Client: The target is a UPF0033 domain-containing protein from Bacillota: MNKRFIDCLGEMCPIPVIKAEEEFKKLNPGESFVLETDHSCAPLFIKKQLKKYKCKIKVKEVDFGIWQVTVEKC

The starting antibody Fv, with each chain numbered sequentially, is: VH: QVQLVQSGAEVKKPGASVKVSCKASGYNFEKDLTNWMRQAPGQGLEWMGWIFQKLGLTTYADKFQGRVTFTLDTSISTAYMELSRLRSDDTAVYYCARNENFSIPEFYWGQGTLVTVSS VL: DVVMTQSPLSLPVTLGQPASISCRSSQSLLGSKGINRLHWYLQKPGQSPQLLIYLASNRASGVPDRFSGSGSGTDFTLKISRVEAEDVGVYYCMQNVNARYTFGQGTKLEIK

Backbone model:
């Protein structure tokens, strides 16, 4: 199955975090998703919220003011 | 209809702290995002930050970072703002304000709480 | 945080005449989807601020069509085509890019 993509462009910080945690709970170990956001607070809050889980998180600025957060369940 | 009722006016000395409460009637705070604002006498509006406590998320305006703390007690539908190390220029009316639509930011305001800081 | 600068800060206007308020931001408010996160509020005497214009140019519910907003990026304008007595108060621009809110200093509109 291909990596899931969550489009959070235009969504304020609580919403991308809620969506990230909801999607993470659906993953099996080894699966991942990419969440895209234009709110710089979202990558930081996603890292903070998912810190309690066993996961790998990578943040990449893919265009000016647009970040992709990749989350892999361990 | 949501109503936001704030605690009463307070008089404080410089260096003290103040804790303002904001009680919402008739709804669940679980998905709520509460803003705190202030307006000094004859001055403009200042946003202090917001809280979404279900997920442990807070954001404070740069000016208040390190002096302000937001908390929420969902069992009594009450949000709190605590401002420490008060100065005379913290004299203002403090508001809680709820906003449900981030693209159409129509705030629902509490009645305001006057905090006076004087020696 | 983004700095919002309004001009003028005091605006005396004759009834029935047009009024214009400028708002300038220290950073672009234009998002990746072409949306400017700039809003206008009116605080009438003794009242809480009420939303007039959202996303630069859209009138909020119940706002008369004599109010209009324009601009993009860092420069925005609120216009009142014919000022009425009920328009007296303090006008604020506000940005909410990145869920961090900043108000301009306010423009006090008065009937002269």
């Amino acid at each position: 199955m291909n990596k899931r993509f969550i489009d959070c462009l235009g969504e304020m910080c609580p919403i991308p975090v809620i969506k990230a945690e909801e999607e993470f709970k659906k993953l099996n170990p080894g699966e991942s998703f990419v969440l895209e956001t234009d709110h710089s607070c979202a990558p930081l809050f996603i890292k903070k919220q998912l810190k309690k889980y066993k996961c790998k998180i990578k943040v990449k600025e893919v265009d000016f003011g647009i970040w992709q957060v990749t989350v892999e369940k361990c | 209809q949501v109503q936001l009722v704030q605690s009463g006016a307070e008089v404080k000395k410089p260096g003290a702290s103040v804790k303002v409460s904001c009680k919402a009637s008739g709804y669940n705070f679980e998905k709520d995002l509460t803003n705190w604002m202030r307006q000094a006498p004859g001055q403009g509006l200042e946003w202090m930050g917001w809280i979404f406590q279900k997920l442990g998320l807070t954001t404070y305006a740069d000016k208040f970072q390190g002096r302000v703390t937001f908390t929420l007690d969902t069992s009594i539908s009450t949000a709190y703002m605590e401002l420490s190390r008060l100065r005379s220029d913290d004299t203002a009316v403090y508001y809680c304000a709820r906003n449900e639509n981030f693209s159409i930011p129509e705030f629902y305001w509490g009645q305001g709480t006057l905090v006076t800081v004087s020696s | 945080d983004v700095v919002m600068t309004q001009s003028p800060l005091s605006l005396p206007v004759t009834l029935g005449q047009p009024a214009s308020i400028s708002c300038r931001s220290s950073q672009s408010l234009l998002g990746s989807k072409g949306i400017n996160r700039l809003h206008w509020y009116l605080q009438k005497p003794g009242q809480s601020p009420q939303l007039l214009i959202y996303l630069a140019s859209n009138r909020a519910s119940g706002v008369p069509d004599r109010f209009s907003g324009s601009g993009s990026g860092t420069d925005f304008t609120l216009k009142i085509s014919r000022v009425e007595a009920e328009d007296v108060g303090v006008y604020y621009c506000m940005q909410n890019v990145n869920a961090r809110y900043t108000f301009g200093q306010g423009t006090k509109l008065e009937i002269k």

Consultant: All the structures and binding effects here are predicted by computation rather than measured in a laboratory.

Client: Might you tell me whether the heavy S103E change makes this a weaker binder?

Consultant: Not weaker; it is predicted to be stronger, in fact. Heavy Ser103, in CDR-H3, has no steady target contact, while the longer glutamate just grazes target Gly10. So faint a touch hardly explains the gain. This mutant becomes the template, the best design so far, on which changes are built.

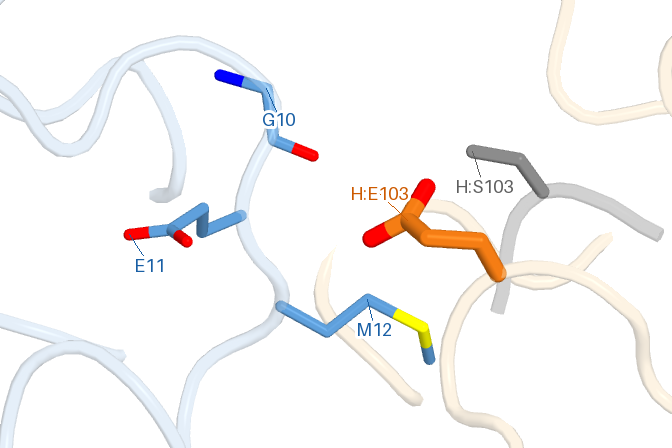
Heavy S103E, with the old side chain gray, the new one orange, and target Gly10, Glu11 and Met12 blue. In every panel, a dashed line is a polar contact in that particular model; a bond that most other predictions lack is treated as absent in the text.

Client: How does heavy F52I fare compared with the template?

Consultant: It fares far worse in the predictions. Heavy Phe52, in CDR-H2, rests against target Pro14 and Ile18, and with isoleucine the antibody cannot be placed reliably. Both residues are hydrophobic, so the flat ring probably matters.

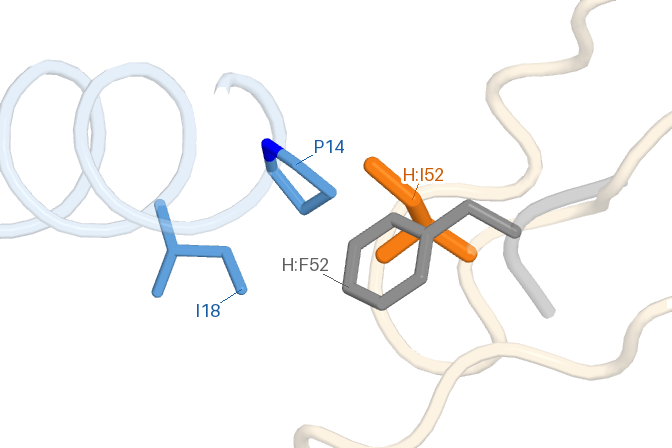
Heavy F52I with target Pro14 and Ile18.

Client: Do heavy K31Y and heavy E103P together reduce binding?

Consultant: Yes, they reduce predicted binding sharply. Heavy Lys31 has no lasting target contact and heavy Glu103 only brushes target Gly10, yet no dependable complex emerges for the mutant. Proline might distort CDR-H3, or tyrosine might crowd the interface, but their effects cannot be separated.

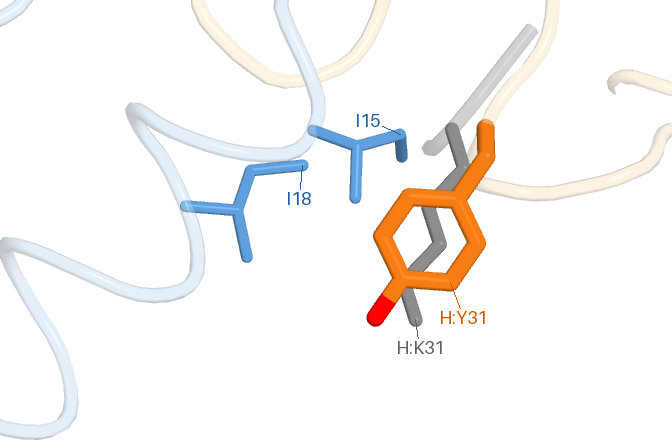
Heavy K31Y with target Ile15 and Ile18.

Client: Any binding benefit from heavy Q53P with heavy T58E?

Consultant: Yes, a predicted benefit, and both join the template. Heavy Thr58 merely skims target Phe45, whereas glutamate forms a salt bridge with target Lys48. Heavy position 53 has no steady contact before or after. Elsewhere, heavy Leu57 gains contact with target Lys48, heavy Phe102 meets target Pro14, and heavy Glu103 hydrogen-bonds to the target Met12 backbone, while light Ser32 leaves target Ile66. The charge pair is an appealing explanation, but proline may also help by stiffening CDR-H2.

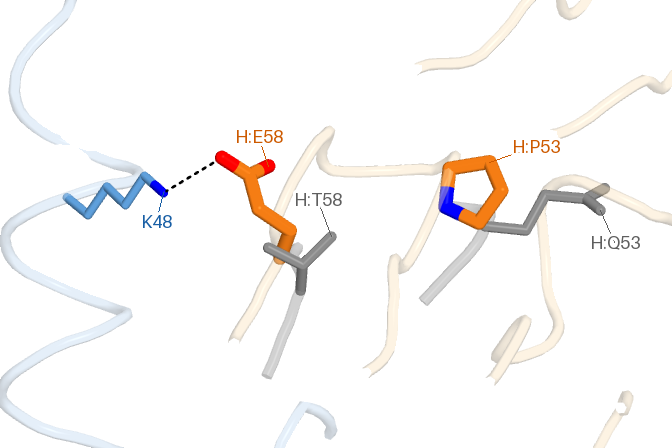
Heavy T58E and Q53P with target Lys48.

Client: Does the mutant combining heavy F52I and light N98L outperform the template?

Consultant: No, it is predicted to underperform badly, with no trustworthy bound arrangement. It gives up the ring against target Pro14 and Ile18, and also light Asn98, which hydrogen-bonds to the backbone and side chain of target Ser40 and touches target Cys41. Heavy F52I is already very damaging alone, so the leucine's share is unclear.

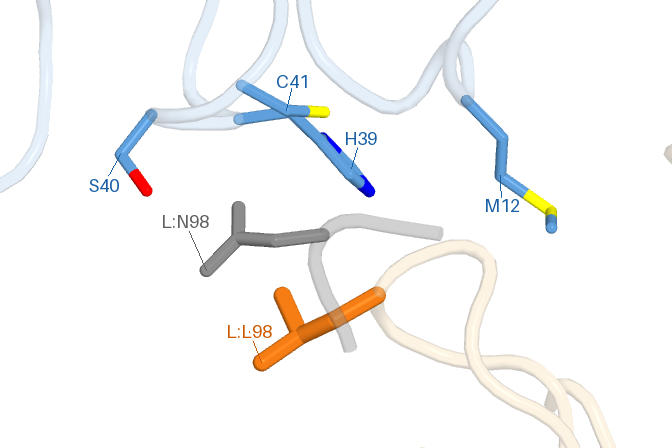
Light N98L with target Met12, His39, Ser40 and Cys41.

Client: Tell me plainly whether heavy L57V helps or harms binding.

Consultant: It harms predicted binding severely. Heavy Leu57 lies against target Val17, Phe45 and Lys48, and with valine the antibody's placement becomes uncertain. Valine is shorter and branches nearer the backbone, so it probably cannot span that patch.

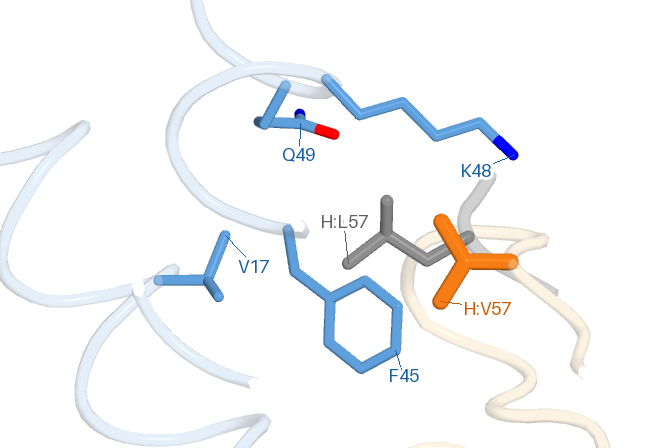
Heavy L57V with target Val17, Phe45, Lys48 and Gln49.

Client: I wonder whether light N98Y makes this a weaker binder.

Consultant: Yes, a much weaker one, as modelled. Tyrosine leans on target His39 and makes a backbone hydrogen bond with it, but both of asparagine's bonds to target Ser40 disappear. Light Ser32 also loses target Asp38, and a new salt bridge between light Lys33 and target Asp7 does not compensate. This target loop seems to suit a small amide better than a bulky ring.

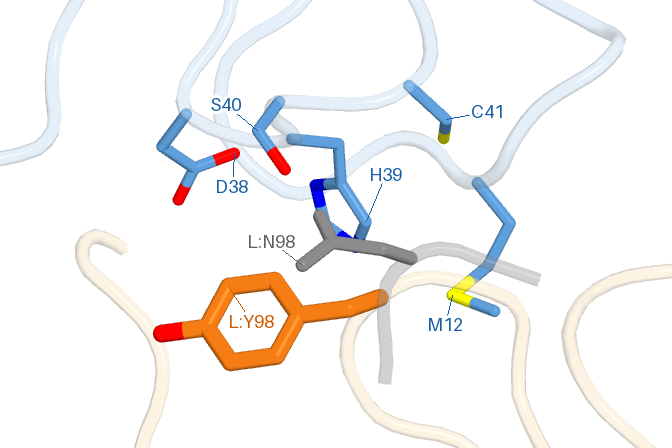
Light N98Y with target Met12 and Asp38 through Cys41.

Client: How does light A99I fare against the template?

Consultant: Its predicted binding is far worse. Light Ala99, in CDR-L3, touches target Met12, while isoleucine meets target Cys13 and Cys41 instead. Despite some gains elsewhere, heavy Trp50 loses target Phe45, and heavy Leu57 and Glu58 both lose target Lys48. The added bulk seems to shift the whole fit.

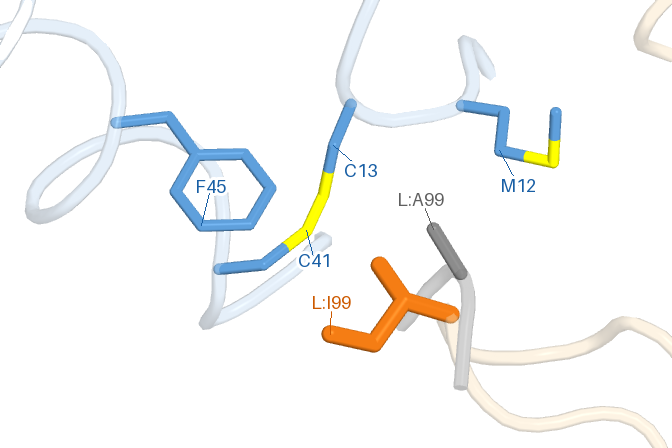
Light A99I with target Met12, Cys13, Cys41 and Phe45.

Client: Does heavy F102M reduce binding to the target?

Consultant: Yes, the computed loss is large. Heavy Phe102 covers target Met12, Pro14 and Ile15, of which methionine keeps only Met12. Heavy Glu103 also loses its hydrogen bond to that residue, and light Ala99 its contact. A flexible chain apparently cannot replace a broad ring on this hydrophobic surface.

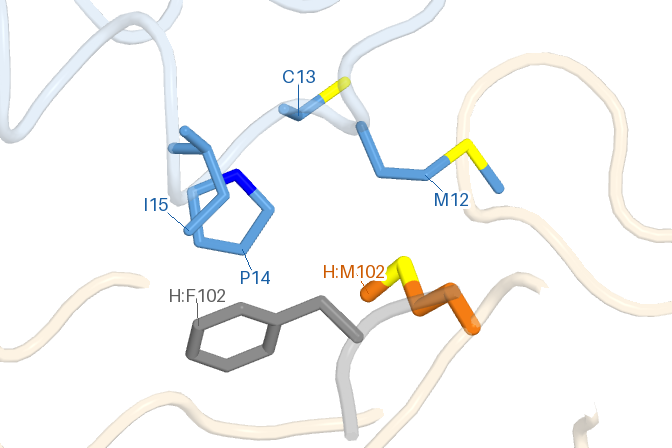
Heavy F102M with target Met12 through Ile15.

Client: Any binding benefit from heavy L55K?

Consultant: None. It is a serious predicted liability. Heavy Leu55 sits against target Val17 and Gln49, and the lysine mutant yields no convincing complex. A charge beside the nonpolar valine is probably costly to bury.

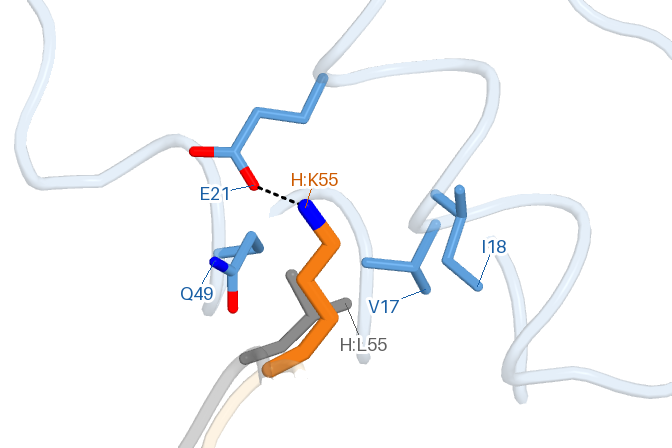
Heavy L55K with target Val17, Ile18, Glu21 and Gln49.

Client: Does heavy L55Y outperform the template at binding?

Consultant: No, they are predicted to perform alike, so the template stays. Tyrosine keeps leucine's contacts with target Val17 and Gln49 and adds target Ile18 and Glu21, while heavy Phe102 loses target Met12. The ring fits, but brings no net gain.

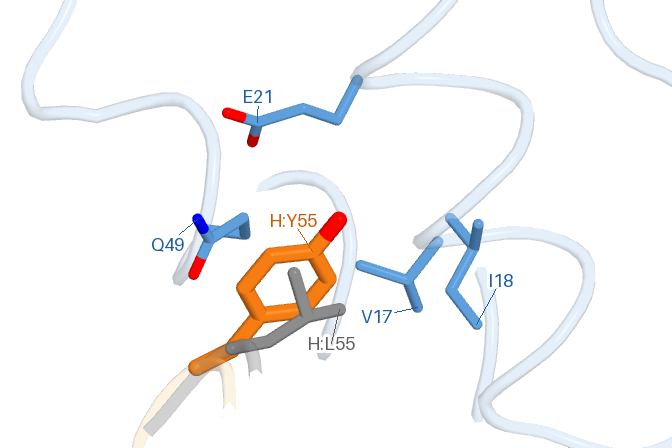
Heavy L55Y with target Val17, Ile18, Glu21 and Gln49.

Client: Plainly, does heavy L55F help or harm?

Consultant: It helps predicted binding and enters the template. Phenylalanine also reaches beyond target Val17 and Gln49 to Ile18 and Glu21, and light Asn98 picks up target His39. Since tyrosine touches the same residues without benefit, its hydroxyl may carry a cost, perhaps from shedding water, that cancels the wider packing.

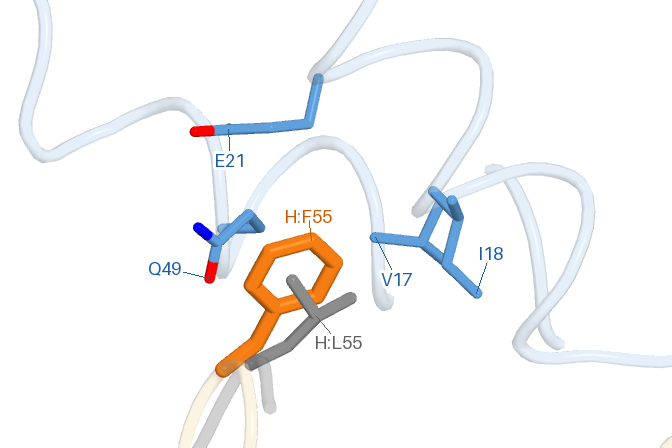
Heavy L55F with target Val17, Ile18, Glu21 and Gln49.

Client: Could you tell me if light I35K makes the binder weaker?

Consultant: Yes, it is expected to be weaker. Neither residue at this CDR-L1 position steadily touches the target, so direct contacts don't explain it. Farther away, heavy Glu103 loses its hydrogen bond to target Met12 and light Ala99 gains target Cys13, which suggests an indirect effect.

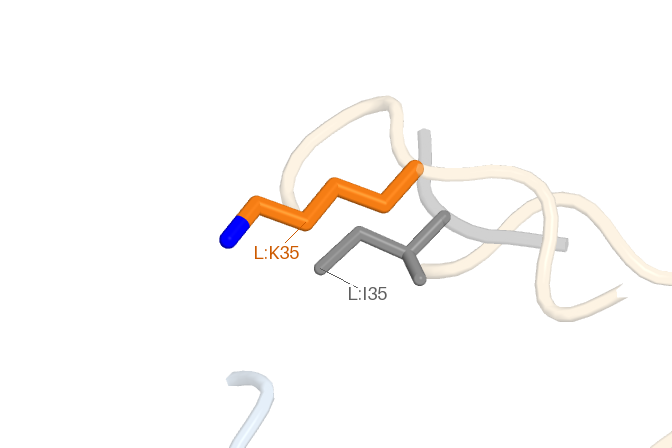
Light I35K, with no target residue near enough to draw.

Client: Briefly, how does light Y101W compare with the template?

Consultant: It fares worse in the predictions. Light Tyr101 has no stable target contact, and tryptophan only grazes target Met12. Light Asn96 and Ala99 gain contacts, but light Asn98 loses target His39 and its bond to the target Ser40 backbone, and heavy Glu103 loses its hydrogen bond too. The larger ring may unsettle CDR-L3.

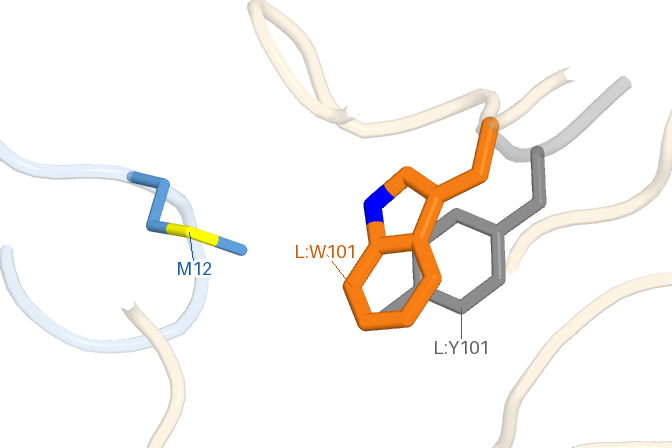
Light Y101W with target Met12.

Client: Does heavy F52Y reduce binding?

Consultant: No, predicted binding holds. Tyrosine covers target Pro14 and Ile18 just as phenylalanine does. Set beside the isoleucine result, that suggests the ring is what counts. The template keeps phenylalanine.

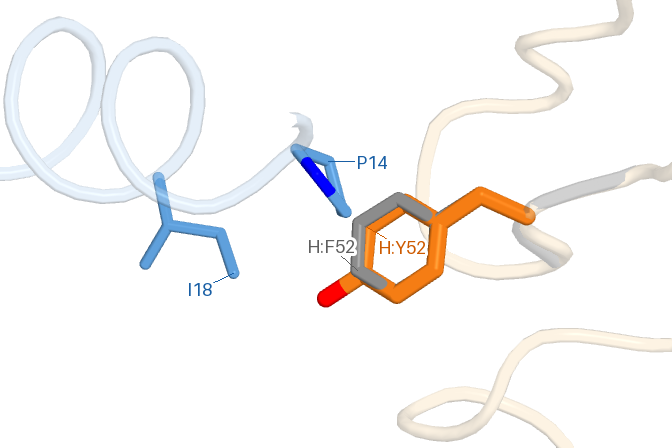
Heavy F52Y with target Pro14 and Ile18.

Client: Any binding benefit from light R37F?

Consultant: No predicted benefit, and no harm. Light Arg37 hydrogen-bonds to the target Gly10 backbone and touches target Met12. Phenylalanine keeps the latter contact and trades the bond for packing against target His39, perhaps an even exchange. Heavy Glu103 loses its hydrogen bond here too, so that bond seems dispensable. Arginine stays.

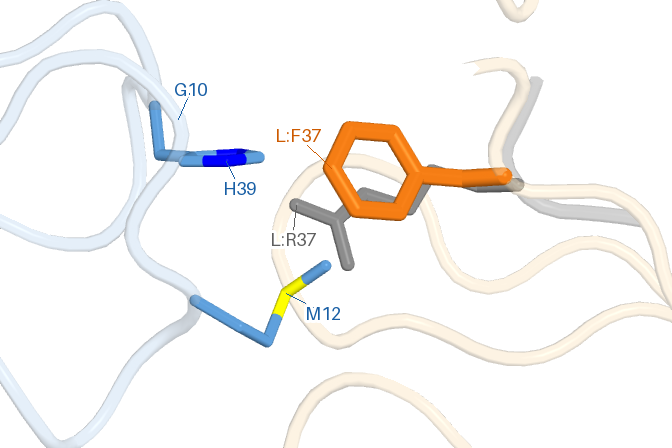
Light R37F with target Gly10, Met12 and His39.

Client: Does light R37F together with light Y101W outperform the template?

Consultant: No, it underperforms, as modelled. The phenylalanine only skims target Gly10, where arginine makes a hydrogen bond, and the tryptophan scarcely reaches target Met12. Light Val97 gains a backbone hydrogen bond with target His39, but light Asn98 loses both bonds to target Ser40. The single mutants point to tryptophan as the likelier cause.

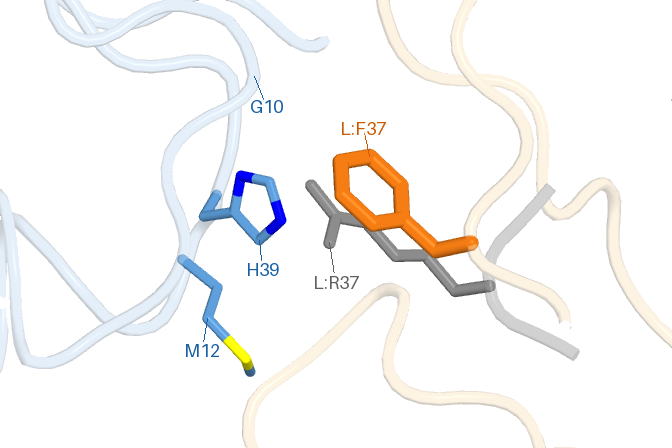
Light R37F with target Gly10, Met12 and His39.

Client: Tell me plainly whether heavy G56V helps or harms.

Consultant: Neither, really, by prediction. Heavy Gly56 has no consistent target contact, and valine just brushes target Lys48, probably too lightly to matter. The template keeps glycine.

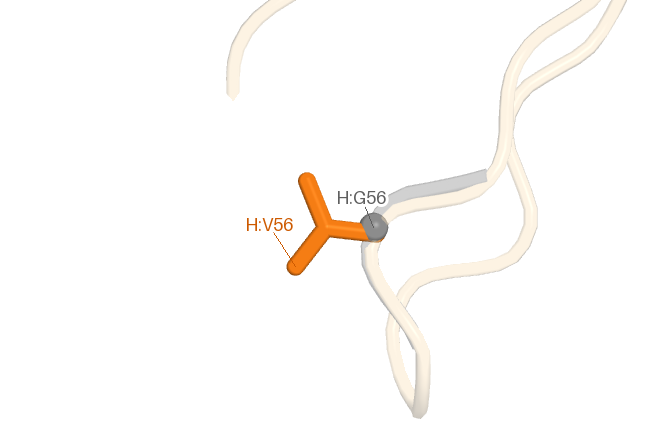
Heavy G56V, with no target residue near enough to draw.

Client: Which design is best overall?

Consultant: The one carrying heavy Q53P, L55F, T58E and S103E. It is predicted to bind far better than the start, with moderate confidence in its modelled interface: VH: QVQLVQSGAEVKKPGASVKVSCKASGYNFEKDLTNWMRQAPGQGLEWMGWIFPKFGLETYADKFQGRVTFTLDTSISTAYMELSRLRSDDTAVYYCARNENFEIPEFYWGQGTLVTVSS VL: DVVMTQSPLSLPVTLGQPASISCRSSQSLLGSKGINRLHWYLQKPGQSPQLLIYLASNRASGVPDRFSGSGSGTDFTLKISRVEAEDVGVYYCMQNVNARYTFGQGTKLEIK

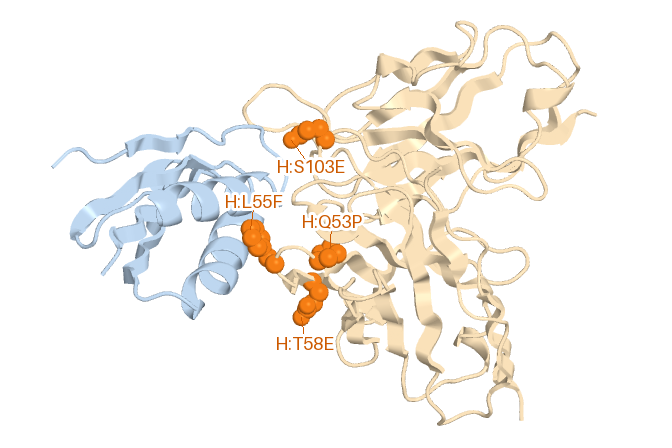
The final complex, with the target pale blue, the binder pale orange, and side chains that differ from the start as orange spheres.

Client: What does this target want from a binder?

Consultant: The predictions favor hydrophobic cover over target Pro14, Ile15, Val17, Ile18 and Phe45. That means phenylalanine or tyrosine at heavy 52, phenylalanine at heavy 55 and 102, and leucine at heavy 57. On the loop around target Ser40 and Cys41, they favor a hydrogen-bonding asparagine at light 98, with a small alanine beside it at light 99. They also favor glutamate at heavy 103 near target Met12, and glutamate at heavy 58 near target Lys48 when paired with proline at heavy 53.

They argue against swapping the rings at heavy 52 or 102 for aliphatic chains, shortening heavy 57, putting lysine at heavy 55 or light 35, adding bulk at light 98, 99 or 101, and combining tyrosine at heavy 31 with proline at heavy 103.